The target is a bacterial protein containing a DUF1653 domain. Its binding site spans helices, strands and loops, where lysines and arginines lie among acidic residues, tyrosines and a small nonpolar patch.

Target sequence: MENRIFHPGDIVRHFKRERLTEGEKRTNRYLYQIVGPAVHSETREPLMVYQALYGDFGLYVRPYAMFCSEVDHKKYPDVKQKYRFEKV

Starting antibody Fv: VH: EVQLVQSGAEVKKPGSSVKVSCKASGGTFSYHLLSWVRQAPGQGLEWMGVILPLWSATNYAQKFQGRVTITADESTSTAYMELSSLRSEDTAVYYCARPDGPYELDDALDYWGQGTLVTVSS VL: NFMLTQPHSVSESPGKTVTISCTRSSGSIESDLVQWYQQRPGSAPTTVIYDGSYRPSGVPDRFSGSIDSSSNSASLTISGLKTEDEADYYCQSLDESISHLVFGGGTKLTVL

Folding the sequences together gives this model.
């Protein structure tokens, strides 16, 4: 089953979580909760809305295709995660 | 390959404005945050602000708030930085720069334009 | 809201090792990833270290980056110095609270 369908409430990790020190990994840094897909009201572009589980718990949005995109392993050859965001 | 090509050097009088262009090629323009960074002669790098062309969303350093306007034209893949009310201390090389990856403000600025010298003198 | 402080200049002989520090004035150096740029005279900056300690493709492995939490600083270390390493070096990170990029003041490296 392709684990690329995101539902509200799913917890995801950004690939830069692999950059954290052991101390930082005890926090929720680079962890997010999916709020859900949305559509930009003017451009009709599909978006993903998500909330940081760290810091000030900010709401974020990016184009849905960018949210689903792969890590550039030419720049990040040591990163194990295939996608920029993956479910935990 | 990504290239950022900037407009040519300018000489301006105090109190006037300058508008520097940055044309991007070799990539997706709309999805990449593009920053403007300046450097006065013999001085360090100073971040001025950033734009996401997709939504024309901008964020400016407090020092330049009210004097700087950053815009983008998706149809020509060109960003612009306009600085108004010029003073002699605005004499600097102005760079556009962007990360390699899309949509990440905390990425390193991997691509830089060649720089545009703006000289403000009477 | 923080500043990044670098020494104004450092110098060292060819073949030796130099370390350039980048000290964060408030908040933890670990809170935001640190980037390092090299700028040769008359040229735009280029990335030599990203995400604290990683090298872009094409950067020699004699360049390394590190974080020291106890001194609240990042460091760029260049071993086996070559005359071509003579340049200005800048650290940079994100002030996430205001979404602004913050540059260090820059360090002139002289290779004597």
């Amino acid at each position: 089953m392709e684990n690329r369908i995101f539902h509200p409430g799913d917890i995801v990790r950004h690939f830069k979580r692999e950059r954290l020190t052991e101390g930082e990994k005890r926090t929720n840094r680079y962890l997010y909760q999916i709020v859900g897909p949305a559509v930009h009201s003017e451009t009709r572009e599909p978006l993903m809305v998500y909330q940081a589980l760290y810091g000030d718990f900010g709401l974020y949005v990016r184009p849905y295709a960018m949210f689903c995109s792969e890590v550039d392993h030419k720049k990040y050859p040591d990163v194990k995660q295939k996608y920029r965001f993956e479910k935990v | 390959e990504v290239q950022l090509v900037q407009s040519g050097a300018e000489v301006k009088k105090p109190g006037s404005s300058v508008k520097v262009s940055c044309k991007a090629s070799g990539g997706t323009f709309s999805y990449h945050l593009l920053s403007w960074v300046r450097q006065a002669p013999g001085q360090g790098l100073e971040w001025m602000g950033v734009i996401l062309p997709l939504w024309s969303a901008t964020n400016y350093a407090q020092k330049f708030q009210g004097r700087v306007t950053i815009t983008a034209d998706e149809s020509t893949s060109t960003a612009y930085m306009e600085l108004s009310s010029l003073r002699s201390e605005d004499t600097a090389v102005y760079y556009c720069a962007r990360p390699d990856g899309p949509y990440e403000l905390d990425d390193a600025l991997d691509y830089w334009g060649q720089g545009t010298l703006v000289t403000v003198s009477s | 809201n923080f500043m990044l402080t670098q020494p104004h200049s450092v110098s060292e002989s060819p073949g030796k090792t130099v370390t350039i520090s980048c000290t964060r004035s408030s908040g933890s150096i670990e809170s935001d990833l640190v980037q390092w740029y090299q700028q040769r005279p008359g040229s735009a900056p280029t990335t030599v270290i990203y995400d604290g300690s990683y090298r872009p493709s094409g950067v020699p492995d004699r360049f390394s980056g590190s974080i020291d939490s106890s001194s609240n600083s990042a460091s760029l270390t260049i071993s086996g110095l070559k005359t071509e390493d003579e340049a200005d070096y800048y650290c940079q990170s994100l002030d996430e609270s205001i979404s602004h990029l913050v540059f260090g003041g820059g360090t002139k490296l002289t290779v004597l």

Residues are numbered sequentially along each chain, not by an antibody convention, and the binder's are marked heavy or light. All structures and binding effects described here come from computation rather than experiment. Each step modifies the working design, the best one found up to that point.

## Step 1: light E30F

The light E30F variant is predicted to have higher affinity than the starting design. The original glutamate, in CDR-L1, lies against target E24, placing like charges together. Phenylalanine keeps that contact and also rests on target R29, so the gain plausibly reflects relief of repulsion along with added packing. The replacement enters the working design.

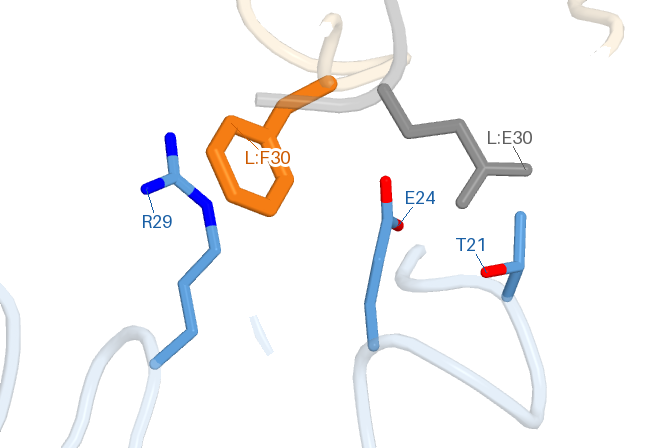
Light E30F, with the old side chain in gray, the new one in orange, and target T21, E24 and R29 in blue. These views use one predicted model apiece and draw its polar contacts as dashes; a bond that most other predictions lack is treated as absent in the text.

## Step 2: light F30E and L33A

The expected effect of light F30E with L33A on affinity is detrimental. Glutamate returns beside target E24, and the packing on target R29 disappears. Light position 33 only grazes the target as either leucine or alanine. Renewed repulsion could account for the loss, leaving the alanine's effect unknown. Neither replacement is kept.

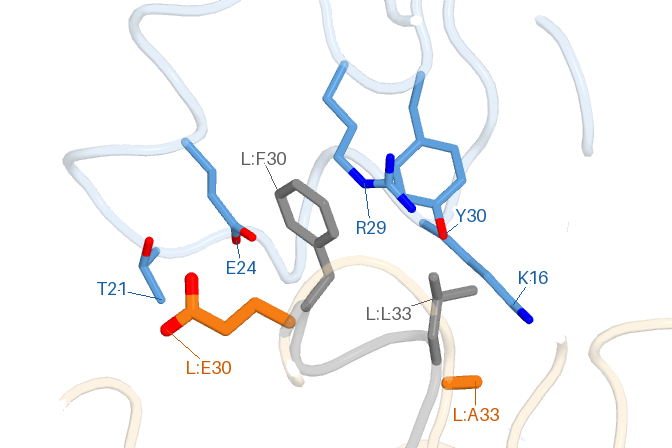
Light F30E and L33A with target K16, E24, R29 and Y30.

## Step 3: light E96D

For light E96D, the computed verdict is strongly detrimental. The CDR-L3 glutamate forms a salt bridge with target R29, whereas aspartate hydrogen-bonds to target Y60 instead. Light F30 also loses its contact with that arginine. Aspartate has the same charge but is a methylene shorter, which suggests that reach matters. Glutamate stays.

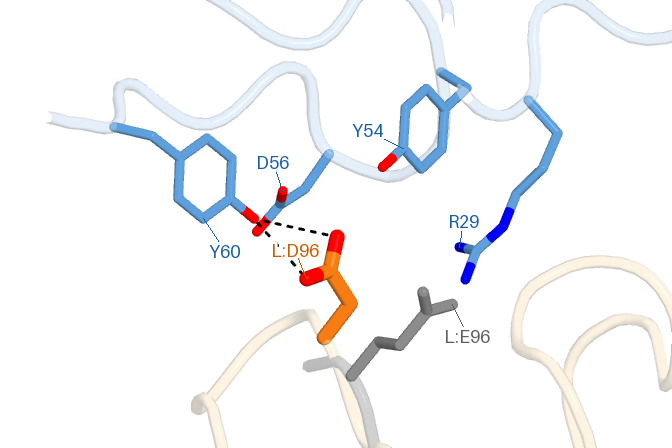
Light E96D with target R29, Y54, D56 and Y60.

## Step 4: light E96N

There is reason to expect that light E96N weakens binding, and it is set aside. Asparagine, both short and neutral, likewise trades the salt bridge with target R29 for a hydrogen bond to target Y60. The penalty is smaller than with aspartate, a difference the contacts do not clearly explain.

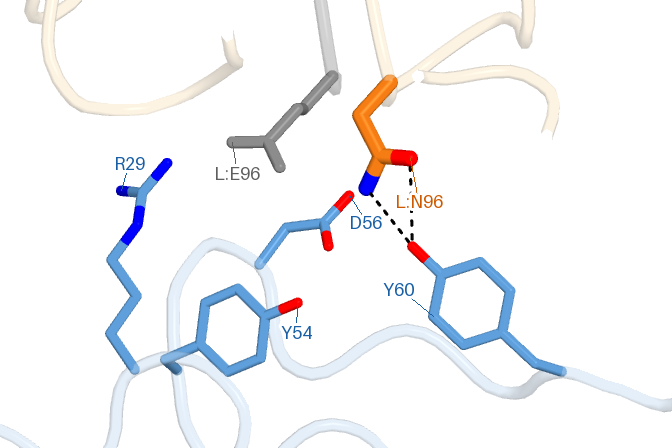
Light E96N with target R29, Y54, D56 and Y60.

## Step 5: heavy L54F

As modelled, the heavy L54F variant looks like a worse binder than the working design. The CDR-H2 leucine only brushes target E45 and P63. Phenylalanine reaches target H40, but neighbouring heavy W55 comes off target P63, and some CDR-H3 contacts go too. The larger ring may disturb how the heavy chain sits. Leucine is retained.

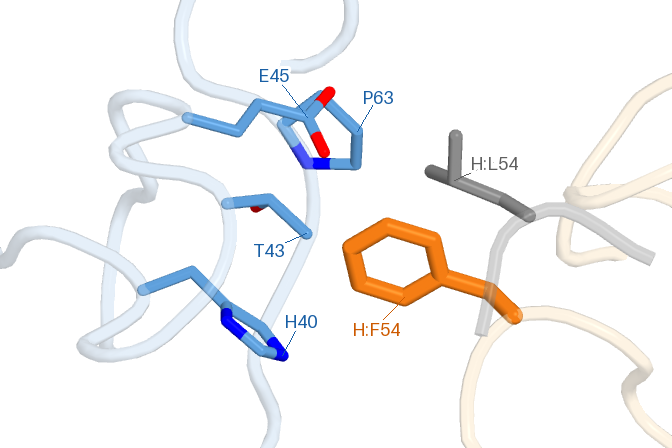
Heavy L54F with target H40, T43, E45 and P63.

## Step 6: heavy D106Q and light E96W

With heavy D106Q and light E96W introduced, predicted affinity falls sharply. Heavy position 106 exchanges its salt bridge with target K16 for a hydrogen bond to target Y30. The tryptophan lies against target Y54 and Y60 and hydrogen-bonds to the latter, but the bridge to target R29 is gone. These neutral contacts apparently cannot make up for the lost charge pairs, and both replacements are dropped.

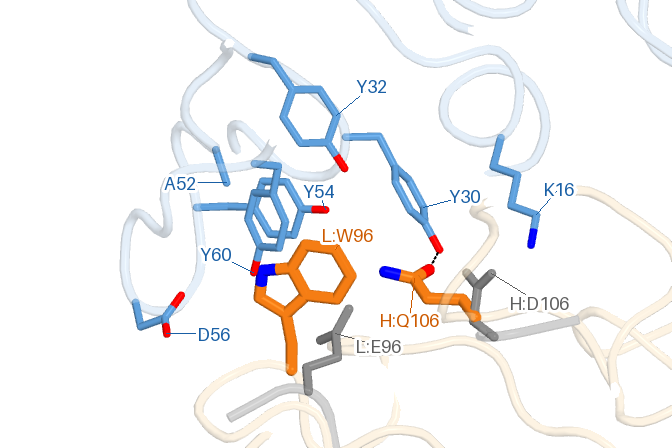
Light E96W and heavy D106Q with target K16, Y30, Y54 and Y60.

## Step 7: heavy D106Q and light D32I

The variant with heavy D106Q and light D32I has lower predicted affinity than the working design. Glutamine again gives up target K16 for Y30. Light D32 forms a salt bridge with target R29 and a hydrogen bond with target Y30, while isoleucine here finds no lasting partner. Either loss could be responsible, and the pair is discarded.

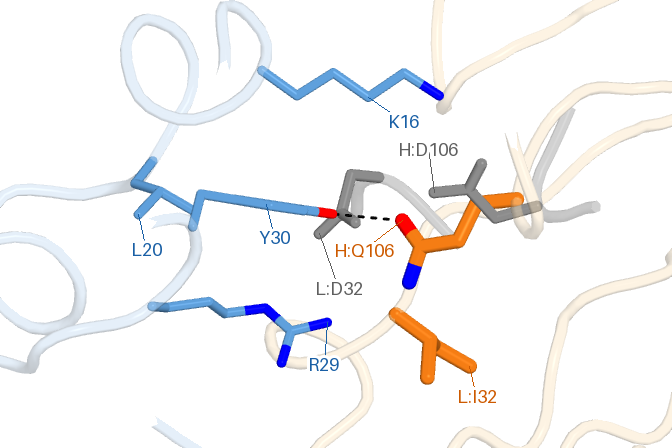
Heavy D106Q and light D32I with target K16, L20, R29 and Y30.

## Step 8: heavy E104Y

From heavy E104Y, no appreciable effect on affinity is expected. The CDR-H3 glutamate forms salt bridges with target R62 and R84. Tyrosine lies against both and hydrogen-bonds to R84. Aromatic rings associate well with arginine, so one kind of interaction may substitute for the other. The working design keeps glutamate.

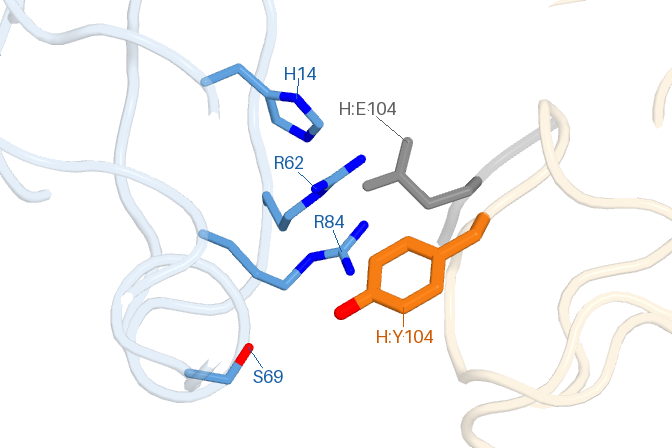
Heavy E104Y with target H14, R62, S69 and R84.

## Step 9: light I29Y and D32I

For light I29Y with D32I, the computed verdict is inconsequential. Light position 29 remains at the fringe of target E24. At light position 32, the aspartate's polar bonds vanish, but this time isoleucine settles against target K16, R19, L20 and Y30. That packing may offset the loss, though it seems to depend on the accompanying replacement. Neither is adopted.

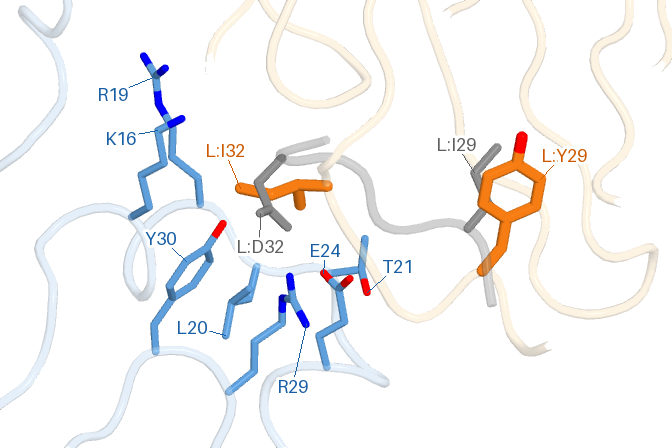
Light D32I and I29Y with target K16, R19, L20, E24, R29 and Y30.

## Step 10: light L33I

Light L33I is expected to make binding neither stronger nor weaker. Both isomers merely skim target R29 and Y30, and the rest of the interface is unchanged, as befits a conservative exchange at a position with little contact. Leucine remains.

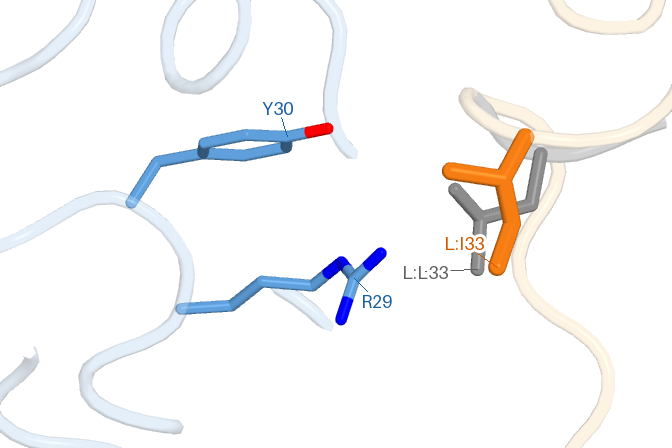
Light L33I with target R29 and Y30.

## Step 11: light D32T and Y54M

The variant with light D32T and Y54M looks, in the model, like a much worse binder than the working design. Threonine loses the aspartate's bonds to target R29 and Y30 without gaining packing in return. In CDR-L2, methionine still touches target R19 but lacks the tyrosine's hydrogen bonds to target R19 and D78. Both losses may contribute, and the pair is rejected.

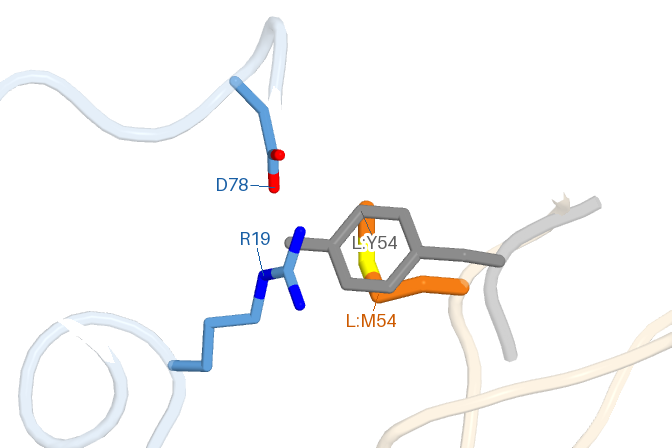
Light Y54M with target R19 and D78.

## Step 12: heavy G101Q and light I29L

With heavy G101Q and light I29L introduced, predicted affinity rises. The CDR-H3 glycine scarcely reaches target K75, whereas glutamine hydrogen-bonds to target D72 and fits against D72, K75 and Y76. Light position 29 stays marginal to target E24. The contacts point toward the glutamine, although the two effects are not separated. Both replacements join the working design.

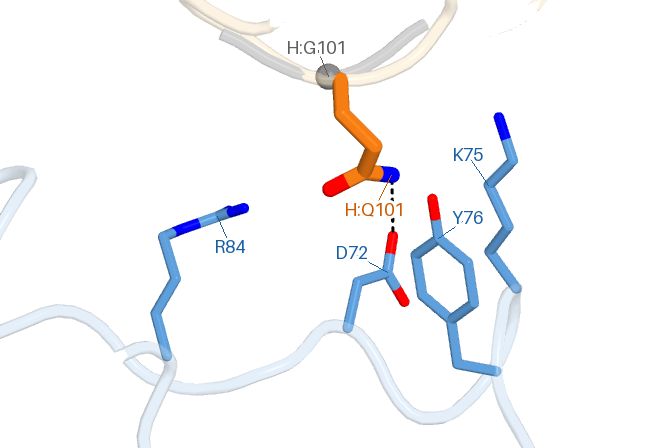
Heavy G101Q with target D72, K75, Y76 and R84.

## Step 13: light D32W and E96Q

The variant with light D32W and E96Q has a far lower computed affinity than the working design. Tryptophan covers target L20, E24, R29 and Y30 and keeps a hydrogen bond to Y30, while glutamine hydrogen-bonds to target R29. Neither retains a salt bridge to that arginine, which suggests that contact alone is a poor substitute for opposite charge there. The acidic residues stay.

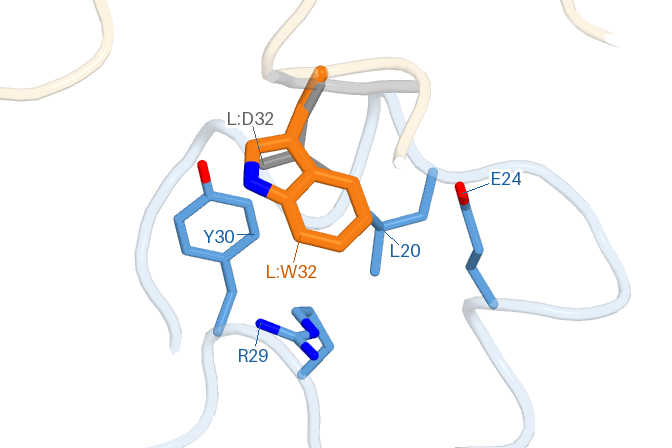
Light D32W with target L20, E24, R29 and Y30.

## Step 14: light Y50P and Y54N

The predicted effect of light Y50P with Y54N is severely detrimental. Light Y50, a framework residue, rests on target K75 and Y76 and hydrogen-bonds to the K75 backbone, while proline keeps only the packing on K75. Asparagine at light position 54 largely lets go of target R19. Proline might also distort the approach to CDR-L2, but the causes cannot be disentangled. Neither is carried forward.

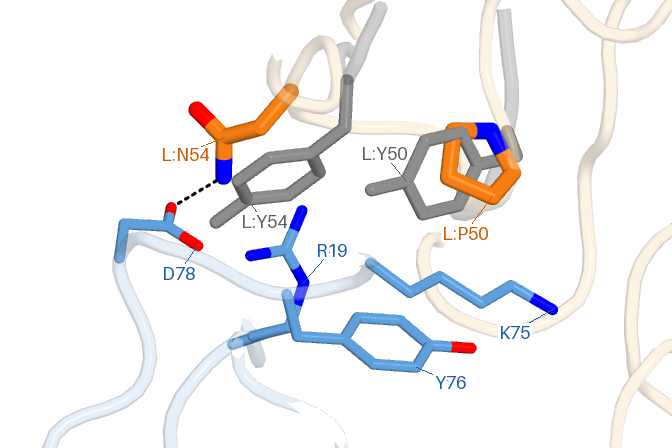
Light Y54N and Y50P with target R19, K75, Y76 and D78.

## Step 15: light Y50D

For light Y50D, the computed verdict is beneficial. Aspartate gives up the tyrosine's contacts with target K75 and Y76 and forms a salt bridge with target R19. Light D51 gains packing on target K16, while heavy D106 loses its bridge to that lysine. The ring thus appears dispensable when a suitable charge pair takes its place. The working design takes the aspartate.

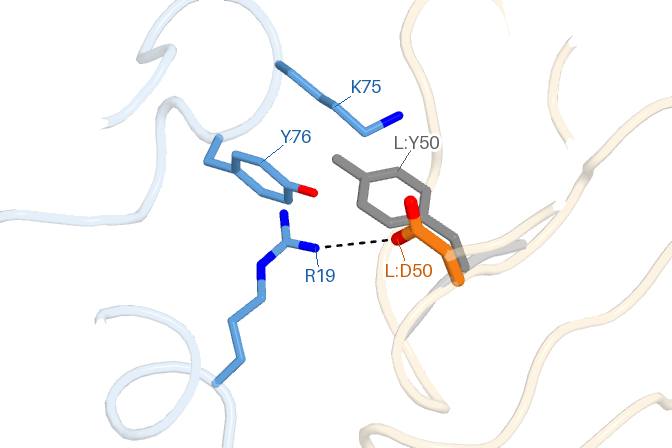
Light Y50D with target R19, K75 and Y76.

## Step 16: heavy Q101G and light F30E

There is reason to expect that heavy Q101G with light F30E makes binding much weaker. Glycine forfeits the hold on target D72, K75 and Y76, and glutamate again faces the like charge of target E24. This agrees with steps 1 and 12 without isolating either position. Both reversions are discarded.

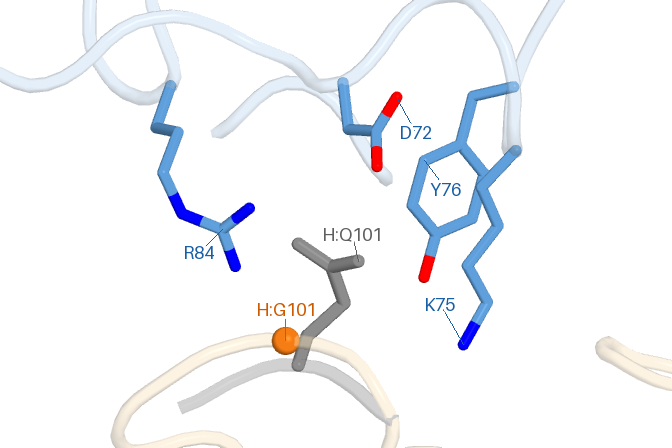
Heavy Q101G with target D72, K75, Y76 and R84.

## Step 17: light S31H

The light S31H variant is modelled as a worse binder than the working design. Serine hydrogen-bonds to target E24 through both backbone and side chain. Histidine keeps the backbone bond, touches target T21 and bonds to the backbone of target R19, but loses the side-chain bond to E24. The small hydroxyl seems the better fit, and serine is kept.

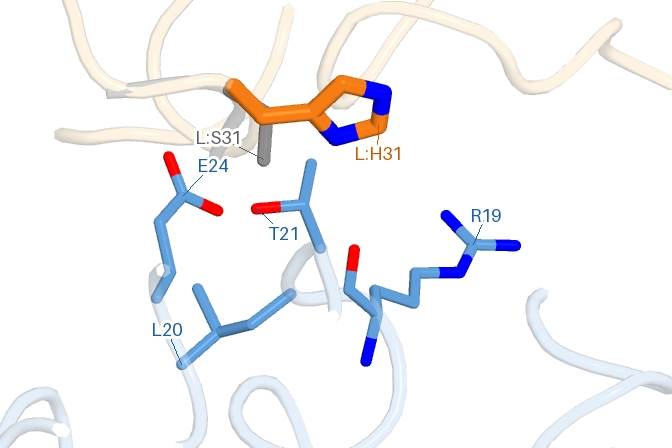
Light S31H with target R19, L20, T21 and E24.

## Step 18: light L33D

With light L33D introduced, predicted affinity falls steeply. Aspartate gains a salt bridge to target R29, which leucine only grazes, and heavy D106 regains its bridge to target K16. However, light D50 loses target R19, and light D32 leaves target L20. Another carboxylate in an already acidic part of the binder may unsettle its neighbours. The replacement is not adopted.

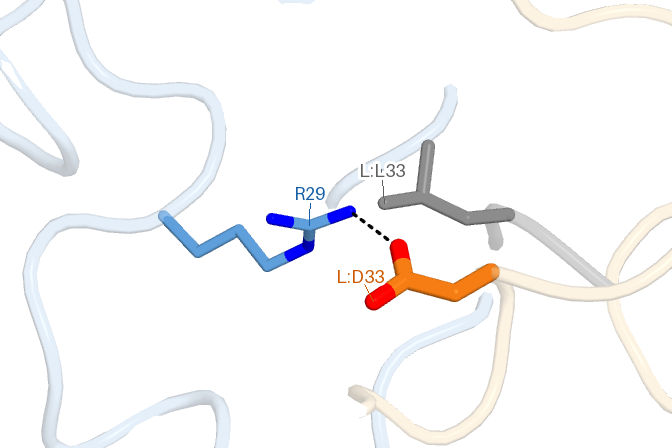
Light L33D with target R29.

## The resulting design

The best design is the one reached in step 15, carrying heavy G101Q and light I29L, E30F and Y50D. It is predicted to bind far better than the starting design, and its interface is modelled with confidence.

Final sequence: VH: EVQLVQSGAEVKKPGSSVKVSCKASGGTFSYHLLSWVRQAPGQGLEWMGVILPLWSATNYAQKFQGRVTITADESTSTAYMELSSLRSEDTAVYYCARPDQPYELDDALDYWGQGTLVTVSS VL: NFMLTQPHSVSESPGKTVTISCTRSSGSLFSDLVQWYQQRPGSAPTTVIDDGSYRPSGVPDRFSGSIDSSSNSASLTISGLKTEDEADYYCQSLDESISHLVFGGGTKLTVL

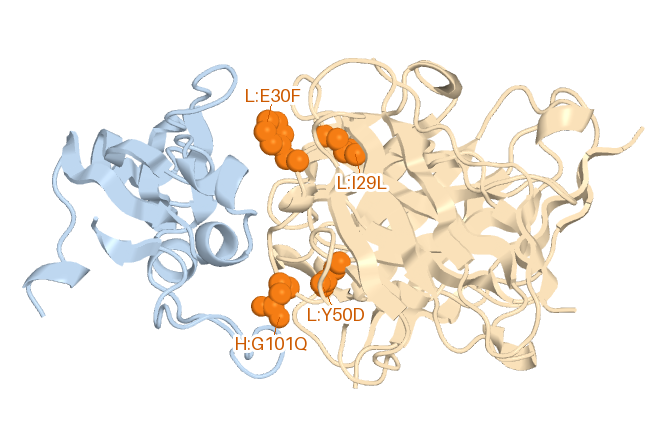
The whole final complex, with the target in pale blue, the binder in pale orange, and side chains that differ from the start as orange spheres.

## What the target asks of a binder

The predictions favor acidic side chains placed to meet the target's basic residues. Light E96 and D32 pair with target R29, light D50 and D51 with target R19, light D51 and heavy D107 with target K16, and heavy D110 with target K75. Light position 96 appears to need both the length and the charge of glutamate. Other positions are more tolerant: heavy 104 accepts glutamate or tyrosine against target R62 and R84, and light 32 accepts isoleucine in the variant where it packs well.

Near the target's acidic residues, neutral side chains are often preferred: phenylalanine at light 30 and serine at light 31 beside target E24, and probably glutamine at heavy 101 beside target D72. Aromatic residues complete the modelled interface, with heavy Y31, W55 and Y103 covering the patch around target P63 and M66, and light Y54 lying on target R19.

The predictions argue against an acid at light 30 or 33, a ring at heavy 54 or light 31, and stripping target R29 of its charged partners. A new contact, even a salt bridge, has to be weighed against those it displaces.